# Tuning an antibody against a DUF4065 domain protein

The target is a DUF4065 domain-containing protein from Methanopyri.

Target sequence: MHARCRCHSAEPAGVDLKPLVKYIVAVRPGIDKRSLFRTVYLIDKGFERETGRPLTGTNYGHCMLLKAPYFSVDVKDAIFELLESGEVELRAERDEEGRLVSTYRPVGYGPEDVEPELRRAFGLNGPRWEVFERVLERALP

Starting antibody Fv, numbered sequentially along each chain: VH: QVQLVQSGAEVKKPGASVKVSCKAFGYTFTSHLIHWVRQAPGQGLEWVGWIIPANGNANYAQKFQGRVTMTRDTSISTAYMELSRLRSDDTAVYYCARLRLSRTSPAIWGQGTMVTVSS VL: DIQMTQSPSSVSASVGDRVTIACRASESVDGDLNWYQQRPGKAPQLLIYAAKGLQSGVPSRFSGSGSGTDFTLTINSLQPEDFATYYCQQYEVEPFTFGGGTKLEIK

Computed backbone of the complex, before any changes:
Amino acid sequence: MHARCRCHSAEPAGVDLKPLVKYIVAVRPGIDKRSLFRTVYLIDKGFERETGRPLTGTNYGHCMLLKAPYFSVDVKDAIFELLESGEVELRAERDEEGRLVSTYRPVGYGPEDVEPELRRAFGLNGPRWEVFERVLERALP
Amino acid sequence: QVQLVQSGAEVKKPGASVKVSCKAFGYTFTSHLIHWVRQAPGQGLEWVGWIIPANGNANYAQKFQGRVTMTRDTSISTAYMELSRLRSDDTAVYYCARLRLSRTSPAIWGQGTMVTVSS
Amino acid sequence: DIQMTQSPSSVSASVGDRVTIACRASESVDGDLNWYQQRPGKAPQLLIYAAKGLQSGVPSRFSGSGSGTDFTLTINSLQPEDFATYYCQQYEVEPFTFGGGTKLEIK
Repeated sequence: MHARCRCHSAEPAGVDLKPLVKYIVAVRPGIDKRSLFRTVYLIDKGFERETGRPLTGTNYGHCMLLKAPYFSVDVKDAIFELLESGEVELRAERDEEGRLVSTYRPVGYGPEDVEPELRRAFGLNGPRWEVFERVLERALP
Repeated sequence: QVQLVQSGAEVKKPGASVKVSCKAFGYTFTSHLIHWVRQAPGQGLEWVGWIIPANGNANYAQKFQGRVTMTRDTSISTAYMELSRLRSDDTAVYYCARLRLSRTSPAIWGQGTMVTVSS
Repeated sequence: DIQMTQSPSSVSASVGDRVTIACRASESVDGDLNWYQQRPGKAPQLLIYAAKGLQSGVPSRFSGSGSGTDFTLTINSLQPEDFATYYCQQYEVEPFTFGGGTKLEIK
């Protein structure tokens, strides 16, 4: 094994994560980019633990040197598509270390407005919705 | 075909205002931000701001805050940028554009509108 | 604001040459960077998106690389139609600032 870690980029799986990203941003207005990526990852891990399968089916890349070890191209695409449509607002803020970070807020909607779209996109009926709520609560920063 | 078509060239005096229009064709106007970018003669590109056509909310670069107003009329799929208290250094070509911020969206630029501010 | 610094501001080159253009961000923009080509009198045209992605219809002699703060546009085997001005633009945080441009001229 070489002494240096190689970064592994994940290929997009082609899944549309906009409903999930919208919902997370609506539940946590002002969530930063790193926390948003991590939340999706933890939701998939929680679903896998509880149901045997991840929720989204997206692919994750990792590297010891990456600042976002839970990177997903499908999540990044969803974020920027929502910025392009104006459904999510971007703000620049400084973290506790003074670094410039991106934060995201919903534009004119709350979680209840997104819930039908989210449920349809991921088949979150009765029992699966309860799993989702439980997993989400643990995943949110 | 998807395109953005802008209003014609304008000549203004210092202190006046100008309003440039940008009509969208071939896509759902309310589904994408419209950005405005300007370019003074012989100079580089400068981002002015964006508007969300669905609700009319806009955000402007700090340099233009207080002088620029972006609006739209969804019934005719048209965005507008108005710049007030014009100065000679506002002389530029003004572009409207859809920028590509994701792997799935095409970039689309209007043809540009020359605004000349001269006394 | 994130400042985008391009270098060089101009370069003279011959058909067939390999040219590299650098773009440096004052703070990390991850991979959220576009490259544009602008011919005189025309609107900018997208060449590279997301630092490395080749826009549909753009010749394979164009390539982008980099992440974080340091980015490069490379043009292999220059063609006559490549003599234009090139701009980078970050879209990590607003305002979505452009670099100052690099004018590529025929030698």

All structures and outcomes here are computed predictions, and none has been measured.

## Mutant 1

The heavy chain takes H:Ala58Thr and H:Leu101Val (H: marks heavy, L: light, and target residues have no prefix). This mutant ranks far higher than the start and becomes the template for further mutations.

In CDR-H3, H:Leu101 lies against the helical residues Phe80 and Glu84, its backbone hydrogen-bonding to Glu84. The shorter valine only grazes Phe80, and the antibody shifts. H:Arg100 settles against Phe80 and Leu83, and H:Leu33 gains a backbone bond to Glu84, while H:Ser102 and H:Ser105 lose their bonds to that glutamate. Position H:58 makes no lasting contact either way, so the valine is the likelier cause, though it is not tested alone.

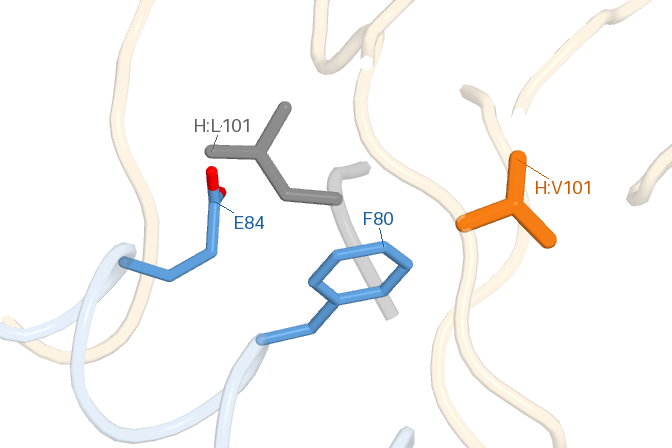
H:Leu101Val beside Phe80 and Glu84, with the old side chain gray, the new one orange and target residues blue. Dashes in these pictures mark polar contacts in a single prediction; the text goes by what most predictions agree on, which may be fewer bonds.

## Mutant 2

With H:Leu33Trp and L:Tyr91Asn, the design ranks far lower than the template. The tryptophan in CDR-H1 keeps leucine's contacts with Glu84 and adds hydrogen bonds to the backbone of Leu83 and Glu84. In CDR-L3, however, the tyrosine rests on Phe80, and asparagine has no lasting contact. Losing that aromatic pairing may outweigh the new bonds, or the bulky tryptophan may carry its own cost.

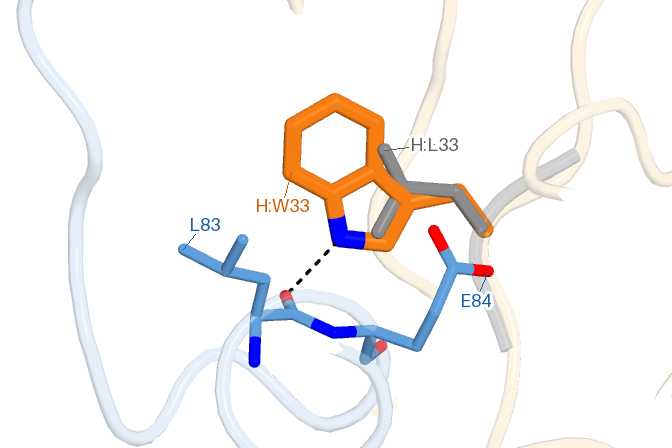
H:Leu33Trp beside Leu83 and Glu84.

## Mutant 3

H:Leu33Asn, H:Arg100Asn and H:Val101Ile together rank far lower. No reliable pose emerges, so only the old contacts offer clues. H:Arg100 covers Phe80 and Leu83 and forms a salt bridge with Glu84, which H:Leu33 also touches. Short, polar asparagines would offer this helix less nonpolar surface and no positive charge.

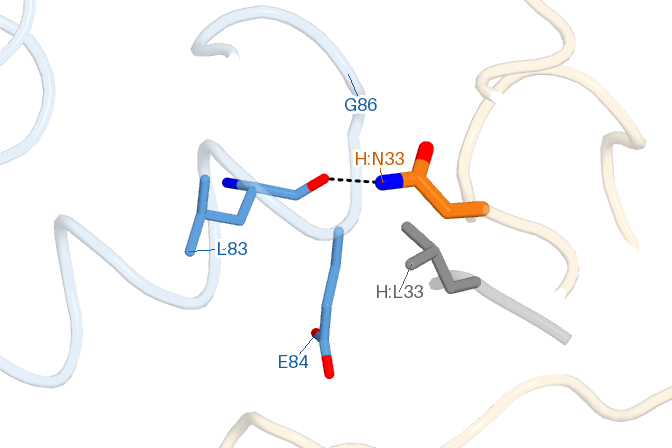
H:Leu33Asn with Leu83, Glu84 and Gly86.

## Mutant 4

Combining H:Leu33Phe, H:Ser102Ala and L:Tyr91Ala also ranks far lower. The antibody cannot be placed with confidence. In the template, these positions meet Glu84, Asp77 and Phe80 respectively, so the mutations may disturb successive turns of one helix. As in mutant 2, a ring arrives at H:33 while another leaves L:91, and their effects cannot be separated.

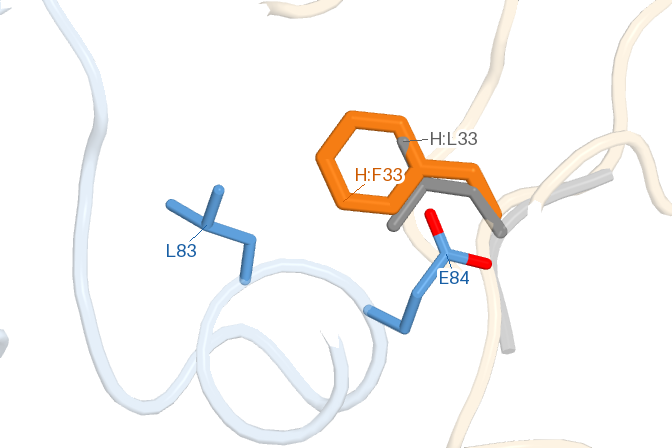
H:Leu33Phe near Leu83 and Glu84, with the mutant laid onto the template's pose.

## Mutant 5

This mutant carries H:Ser31Phe, H:Thr104Ile and L:Asp32Ser, and it ranks far lower. Its pose is uncertain too. In the template, H:Ser31 only skims the target, but H:Thr104 hydrogen-bonds to Glu81 and L:Asp32 in CDR-L1 forms salt bridges with Lys33 and Lys76. Isoleucine lacks the hydroxyl and serine lacks the charge, and either loss could matter.

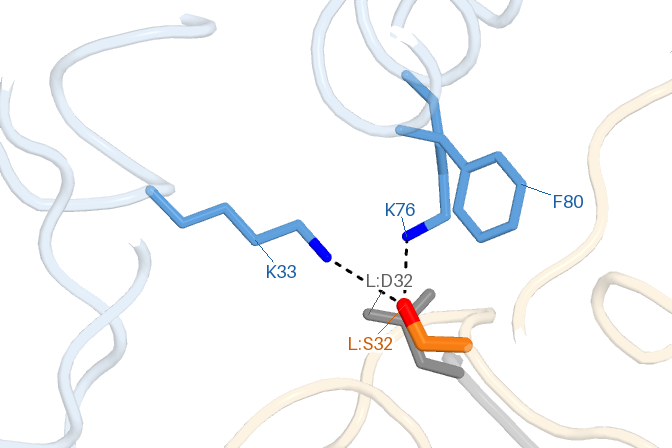
L:Asp32Ser with Lys33, Lys76 and Phe80.

## Mutant 6

H:His32Thr, H:Leu33Gln and L:Glu92Tyr leave the ranking about unchanged. Position H:32 stays at the fringe of Glu84, while the glutamine keeps leucine's contacts and adds a bond to the Leu83 backbone. At L:92, tyrosine gives up a salt bridge with Lys33 but lies along the strand residues Val101 and Ser102, still hydrogen-bonding to the latter. Gains and losses plausibly cancel, and the template stays.

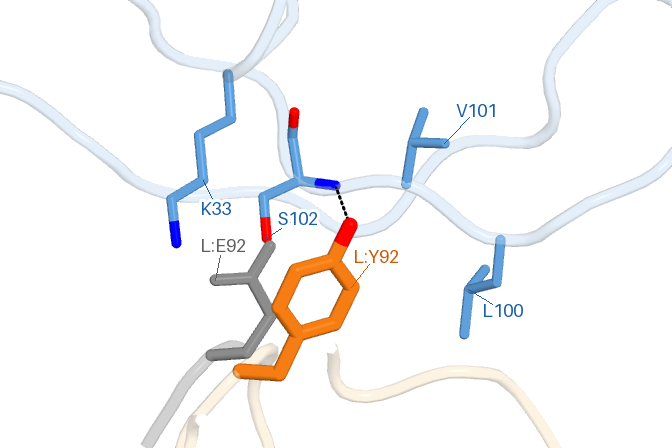
L:Glu92Tyr among Lys33, Leu100, Val101 and Ser102.

## Mutant 7

Pairing H:Asn55Leu with L:Asp32Ser gives a mutant that ranks far lower. The leucine in CDR-H2 makes fuller contact with Gly86 than asparagine does. The serine, though, loses the salt bridges to Lys33 and Lys76, and L:Tyr91 leaves Phe80 as H:Ser102 and H:Ser105 move against it. Since mutant 5 shares this serine, the missing negative charge is the leading suspect.

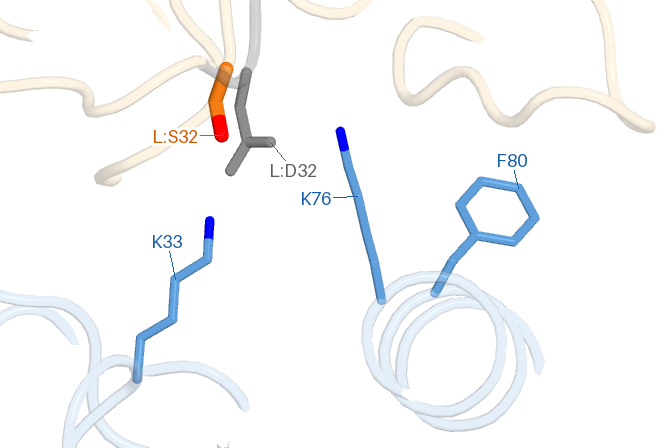
L:Asp32Ser near Lys33, Lys76 and Phe80.

## Mutant 8

The design ranks lower with H:Val101Leu and L:Asp30Glu. Leucine regains its contacts with Phe80 and Glu84, and the pose shifts, taking H:Arg100 off Phe80 and Leu83 and costing H:Leu33 a backbone bond to Glu84. Much of mutant 1's rearrangement is thus undone. Meanwhile, L:30 loses its salt bridge to Lys33 despite keeping its charge, which suggests that side-chain length matters there.

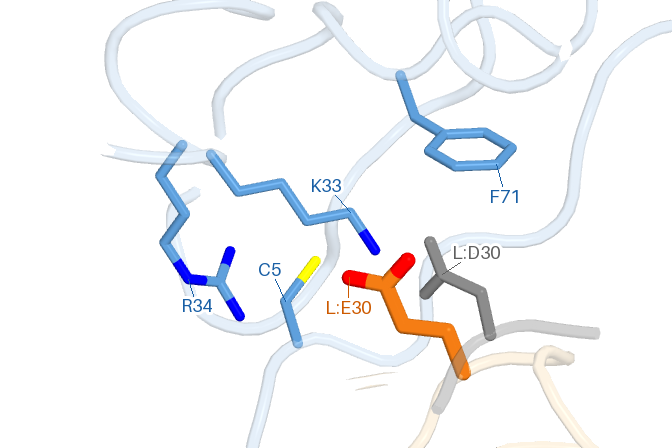
L:Asp30Glu near Lys33, Arg34 and Phe71, with the template laid onto the mutant's pose.

## Mutant 9

Next come H:Leu33Ala, H:Arg100Lys and L:Lys52Ser. The mutant ranks higher, and all three mutations enter the template.

Alanine still touches Glu84. Around it, H:Ile52 moves from Gly86 to Glu84, H:Asn55 bonds to the Gly86 backbone, and H:Val101 closes on Phe80. A smaller residue at H:33 may let these loops fit the helix more snugly. The lysine at H:100 keeps none of arginine's contacts, so that salt bridge appears dispensable in this setting. Position L:52 has no lasting contact before or after.

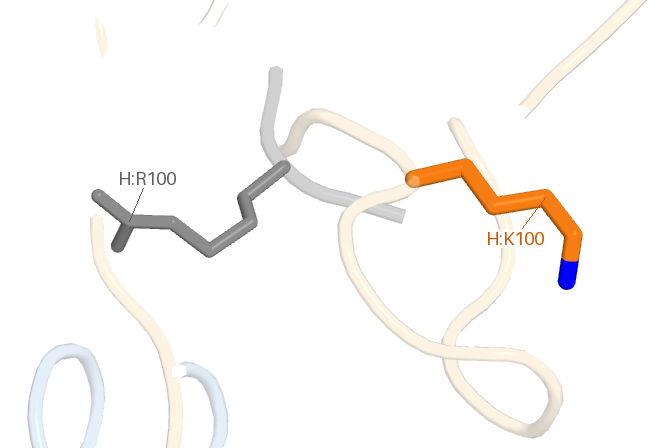
H:Arg100Lys, with the previous template laid onto the mutant's pose and no target residue close enough to draw.

## Mutant 10

L:Gly31Asn, L:Glu92Phe and L:Val93Ile rank about level with the template and are not kept. Asparagine adds a hydrogen bond to Lys76, and isoleucine covers Ala92, Leu100 and Ser102 just as valine does. Phenylalanine trades the Lys33 salt bridge for contact with Val101 and Ser102, while its backbone still bonds to Ser102. Together with mutant 6, this suggests that L:92 accepts quite different side chains.

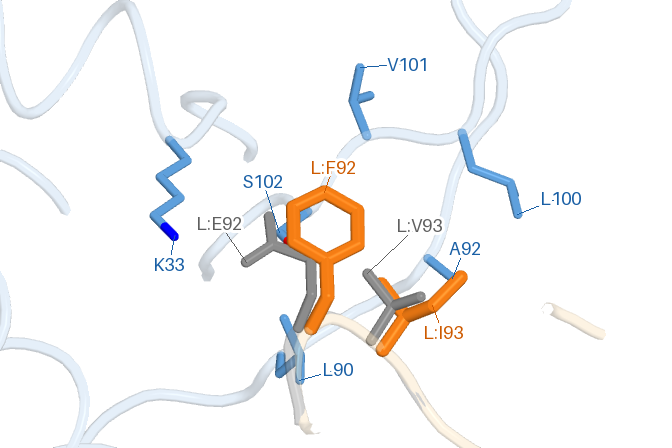
L:Val93Ile and L:Glu92Phe near Lys33, Ala92, Leu100, Val101 and Ser102.

## Mutant 11

With H:Thr30Arg, H:Ser105Ala and L:Tyr91Leu, the antibody ranks far lower. The two heavy-chain positions have little contact to lose. The clearer change is at L:91, where leucine only brushes the Phe80 ring that tyrosine rests on. New contacts between H:Ser102 and Glu81 do not make up the difference. A likely reading is that L:91 needs tyrosine's shape and reach, beyond simple hydrophobicity.

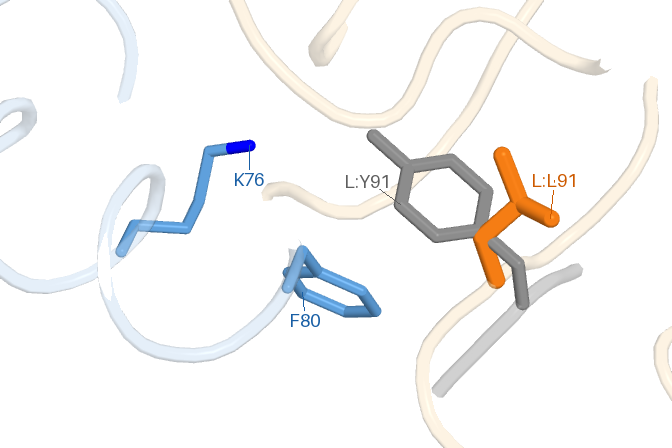
L:Tyr91Leu beside Lys76 and Phe80.

## Mutant 12

The combination of H:Asn57Tyr, H:Ser105His and L:Val93Gln ranks far lower. Histidine gains contact with Glu81, but the tyrosine finds no steady partner. Of valine's partners Ala92, Leu100 and Ser102, glutamine keeps only Leu100, perhaps because a polar amide suits this largely nonpolar strand surface poorly. Hydrogen bonds from H:His32, H:Asn55 and L:Glu27 also disappear, so the cost may be spread across both chains.

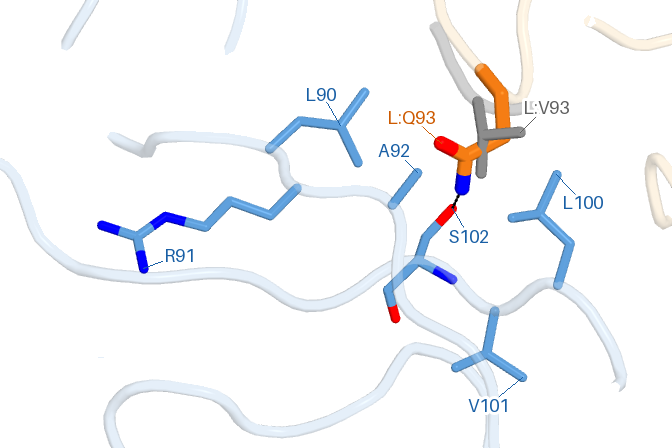
L:Val93Gln facing Leu90, Ala92, Leu100 and Ser102.

## Mutant 13

Here the mutations are H:His32Tyr, H:Ala33Leu and L:Gly31Asp, and the result ranks far lower. The aspartate gains a salt bridge with Lys76. In CDR-H1, though, tyrosine touches Glu84 without histidine's hydrogen bond, and with leucine restored, H:Ile52 slides from Glu84 back to Gly86. Extra bulk beside Glu84 may be spoiling the fit reached in mutant 9.

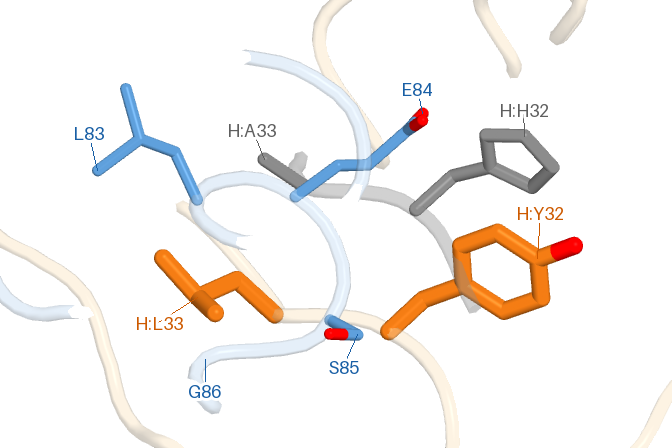
H:Ala33Leu and H:His32Tyr along Leu83, Glu84, Ser85 and Gly86.

## Mutant 14

H:Leu99Ala, H:Ser102Ala and L:Gly31Asn produce a mutant that ranks far lower. There is no dependable pose to explain why. The asparagine is tolerated in mutant 10, which points toward the CDR-H3 alanines. In the template, H:Ser102 sits against Asp77, while H:Leu99 hardly reaches Glu84 but might support the loop's shape.

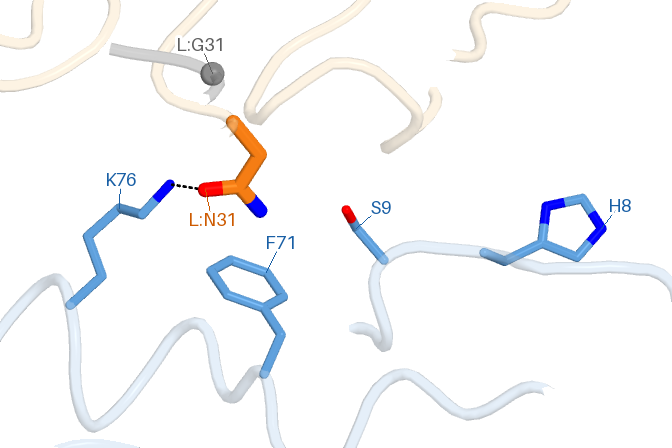
L:Gly31Asn with His8, Ser9, Phe71 and Lys76.

## Mutant 15

The light chain takes L:Gly31Asp, L:Glu92Thr and L:Glu94Pro. This mutant ranks higher and becomes the template.

Aspartate forms a salt bridge with Lys76, which glycine scarcely reaches. Threonine gives up the Lys33 salt bridge but keeps the backbone bond to Ser102. Proline sits against Leu90 as glutamate does, and its nonpolar ring may suit that neighbour better while stiffening the loop. Elsewhere, L:Tyr91 leans on Lys76 and H:Ala33 gains a backbone bond to Glu84, though some contact with Leu100 is lost. No mutation can take sole credit, and mutant 13 shows that the aspartate does not guarantee a gain.

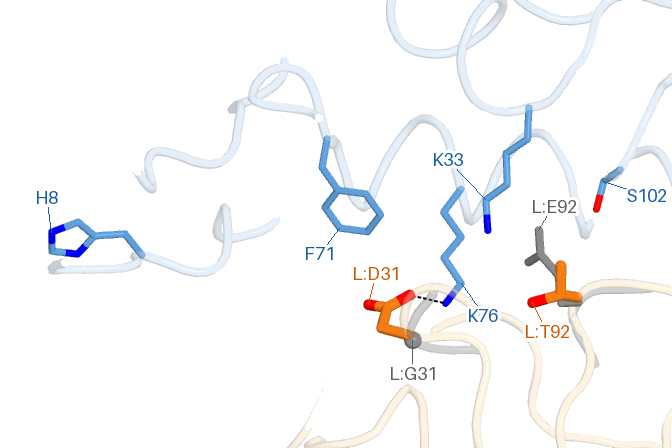
L:Glu92Thr and L:Gly31Asp near Lys33, Phe71, Lys76 and Ser102.

## Mutant 16

After H:Ser102His, H:Arg103Gly and L:Pro94Val, the design ranks lower. Histidine and valine preserve the contacts with Asp77 and Leu90 respectively. The arginine, however, stretches across Pro12 and Val73 and forms salt bridges with Asp74 and Asp77, whereas glycine retains only a faint touch on Asp77. That loss probably dominates, despite a new salt bridge between L:Asp30 and Arg34.

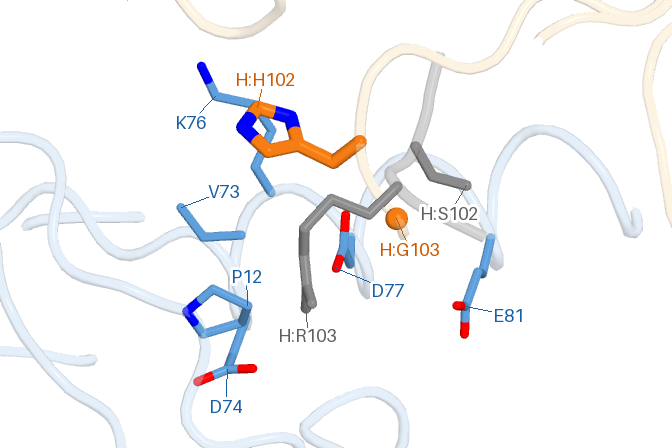
H:Arg103Gly and H:Ser102His near Pro12, Val73, Asp74 and Asp77.

## Mutant 17

H:Ile52Val, H:Val101Leu and L:Thr92Asn rank about the same as the template, which is retained. Positions H:52 and H:101 both lose contact with Glu84, the former only partly, but the leucine holds Phe80 and the asparagine keeps the backbone bond to Ser102. H:His32 loses its bond to Glu84, while H:Trp50 gains contact with Leu83 and Leu90, possibly compensating. Any cost of leucine at H:101 therefore seems to depend on its surroundings.

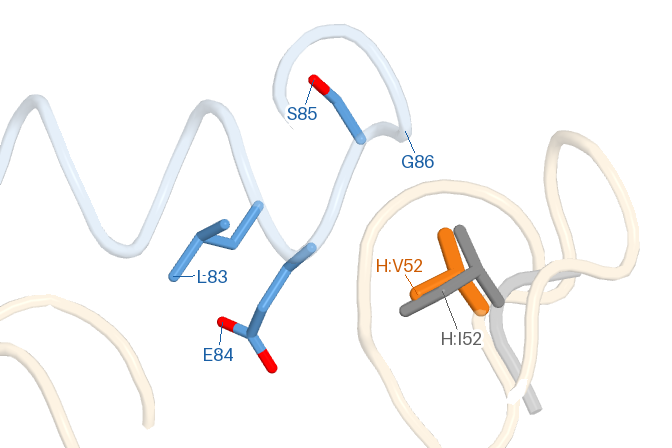
H:Ile52Val beside Leu83, Glu84, Ser85 and Gly86.

## What the target wants from a binder

Mutant 15 is the best design overall, ranking far higher than the start with a confidently predicted interface. It carries H:Leu33Ala, H:Ala58Thr, H:Arg100Lys, H:Leu101Val, L:Gly31Asp, L:Lys52Ser, L:Glu92Thr and L:Glu94Pro.

Final sequence: VH: QVQLVQSGAEVKKPGASVKVSCKAFGYTFTSHAIHWVRQAPGQGLEWVGWIIPANGNTNYAQKFQGRVTMTRDTSISTAYMELSRLRSDDTAVYYCARLKVSRTSPAIWGQGTMVTVSS VL: DIQMTQSPSSVSASVGDRVTIACRASESVDDDLNWYQQRPGKAPQLLIYAASGLQSGVPSRFSGSGSGTDFTLTINSLQPEDFATYYCQQYTVPPFTFGGGTKLEIK

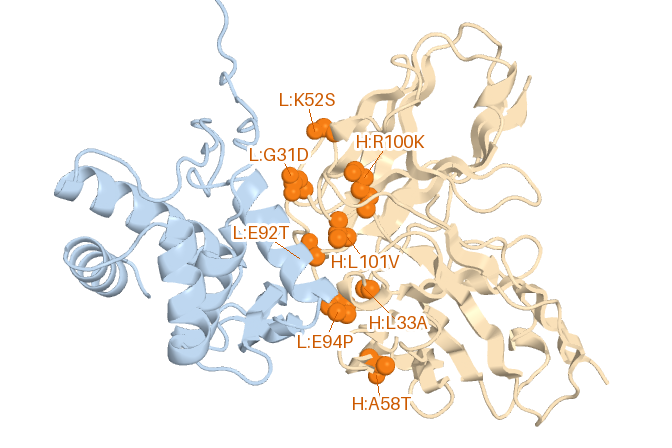
The final complex, with the target pale blue, the antibody pale orange and side chains that differ from the start as orange spheres.

Because the mutations come in groups, each position's preference is an inference. The predictions favor an antibody that matches the charges along the helix from Val73 to Ser85. Aspartates at L:30, L:31 and L:32 meet Lys76 and nearby Lys33, while H:Arg103 meets Asp74 and Asp77. Phe80 is best served by the ring of L:Tyr91 and a compact hydrophobic residue such as H:Val101. Around Glu84, the favored arrangement is a small H:Ala33, nonpolar contact from H:Ile52 and a hydrogen bond from H:His32, with H:Asn55 bonding to Gly86.

On the target's strands, the predictions favor nonpolar residues: L:Val93 against Ala92, and L:Pro94 and L:Phe96 against Leu90. Position L:92 is permissive, probably because it can bond to Ser102 through its backbone.

The changes to avoid are those that recur in lower-ranked mutants: replacing L:Tyr91, removing the charge at L:32, placing an aromatic ring at H:33 and trimming H:Ser102 to alanine. On thinner evidence, the predictions also disfavor losing H:Arg103, lengthening L:Asp30 and making L:93 polar.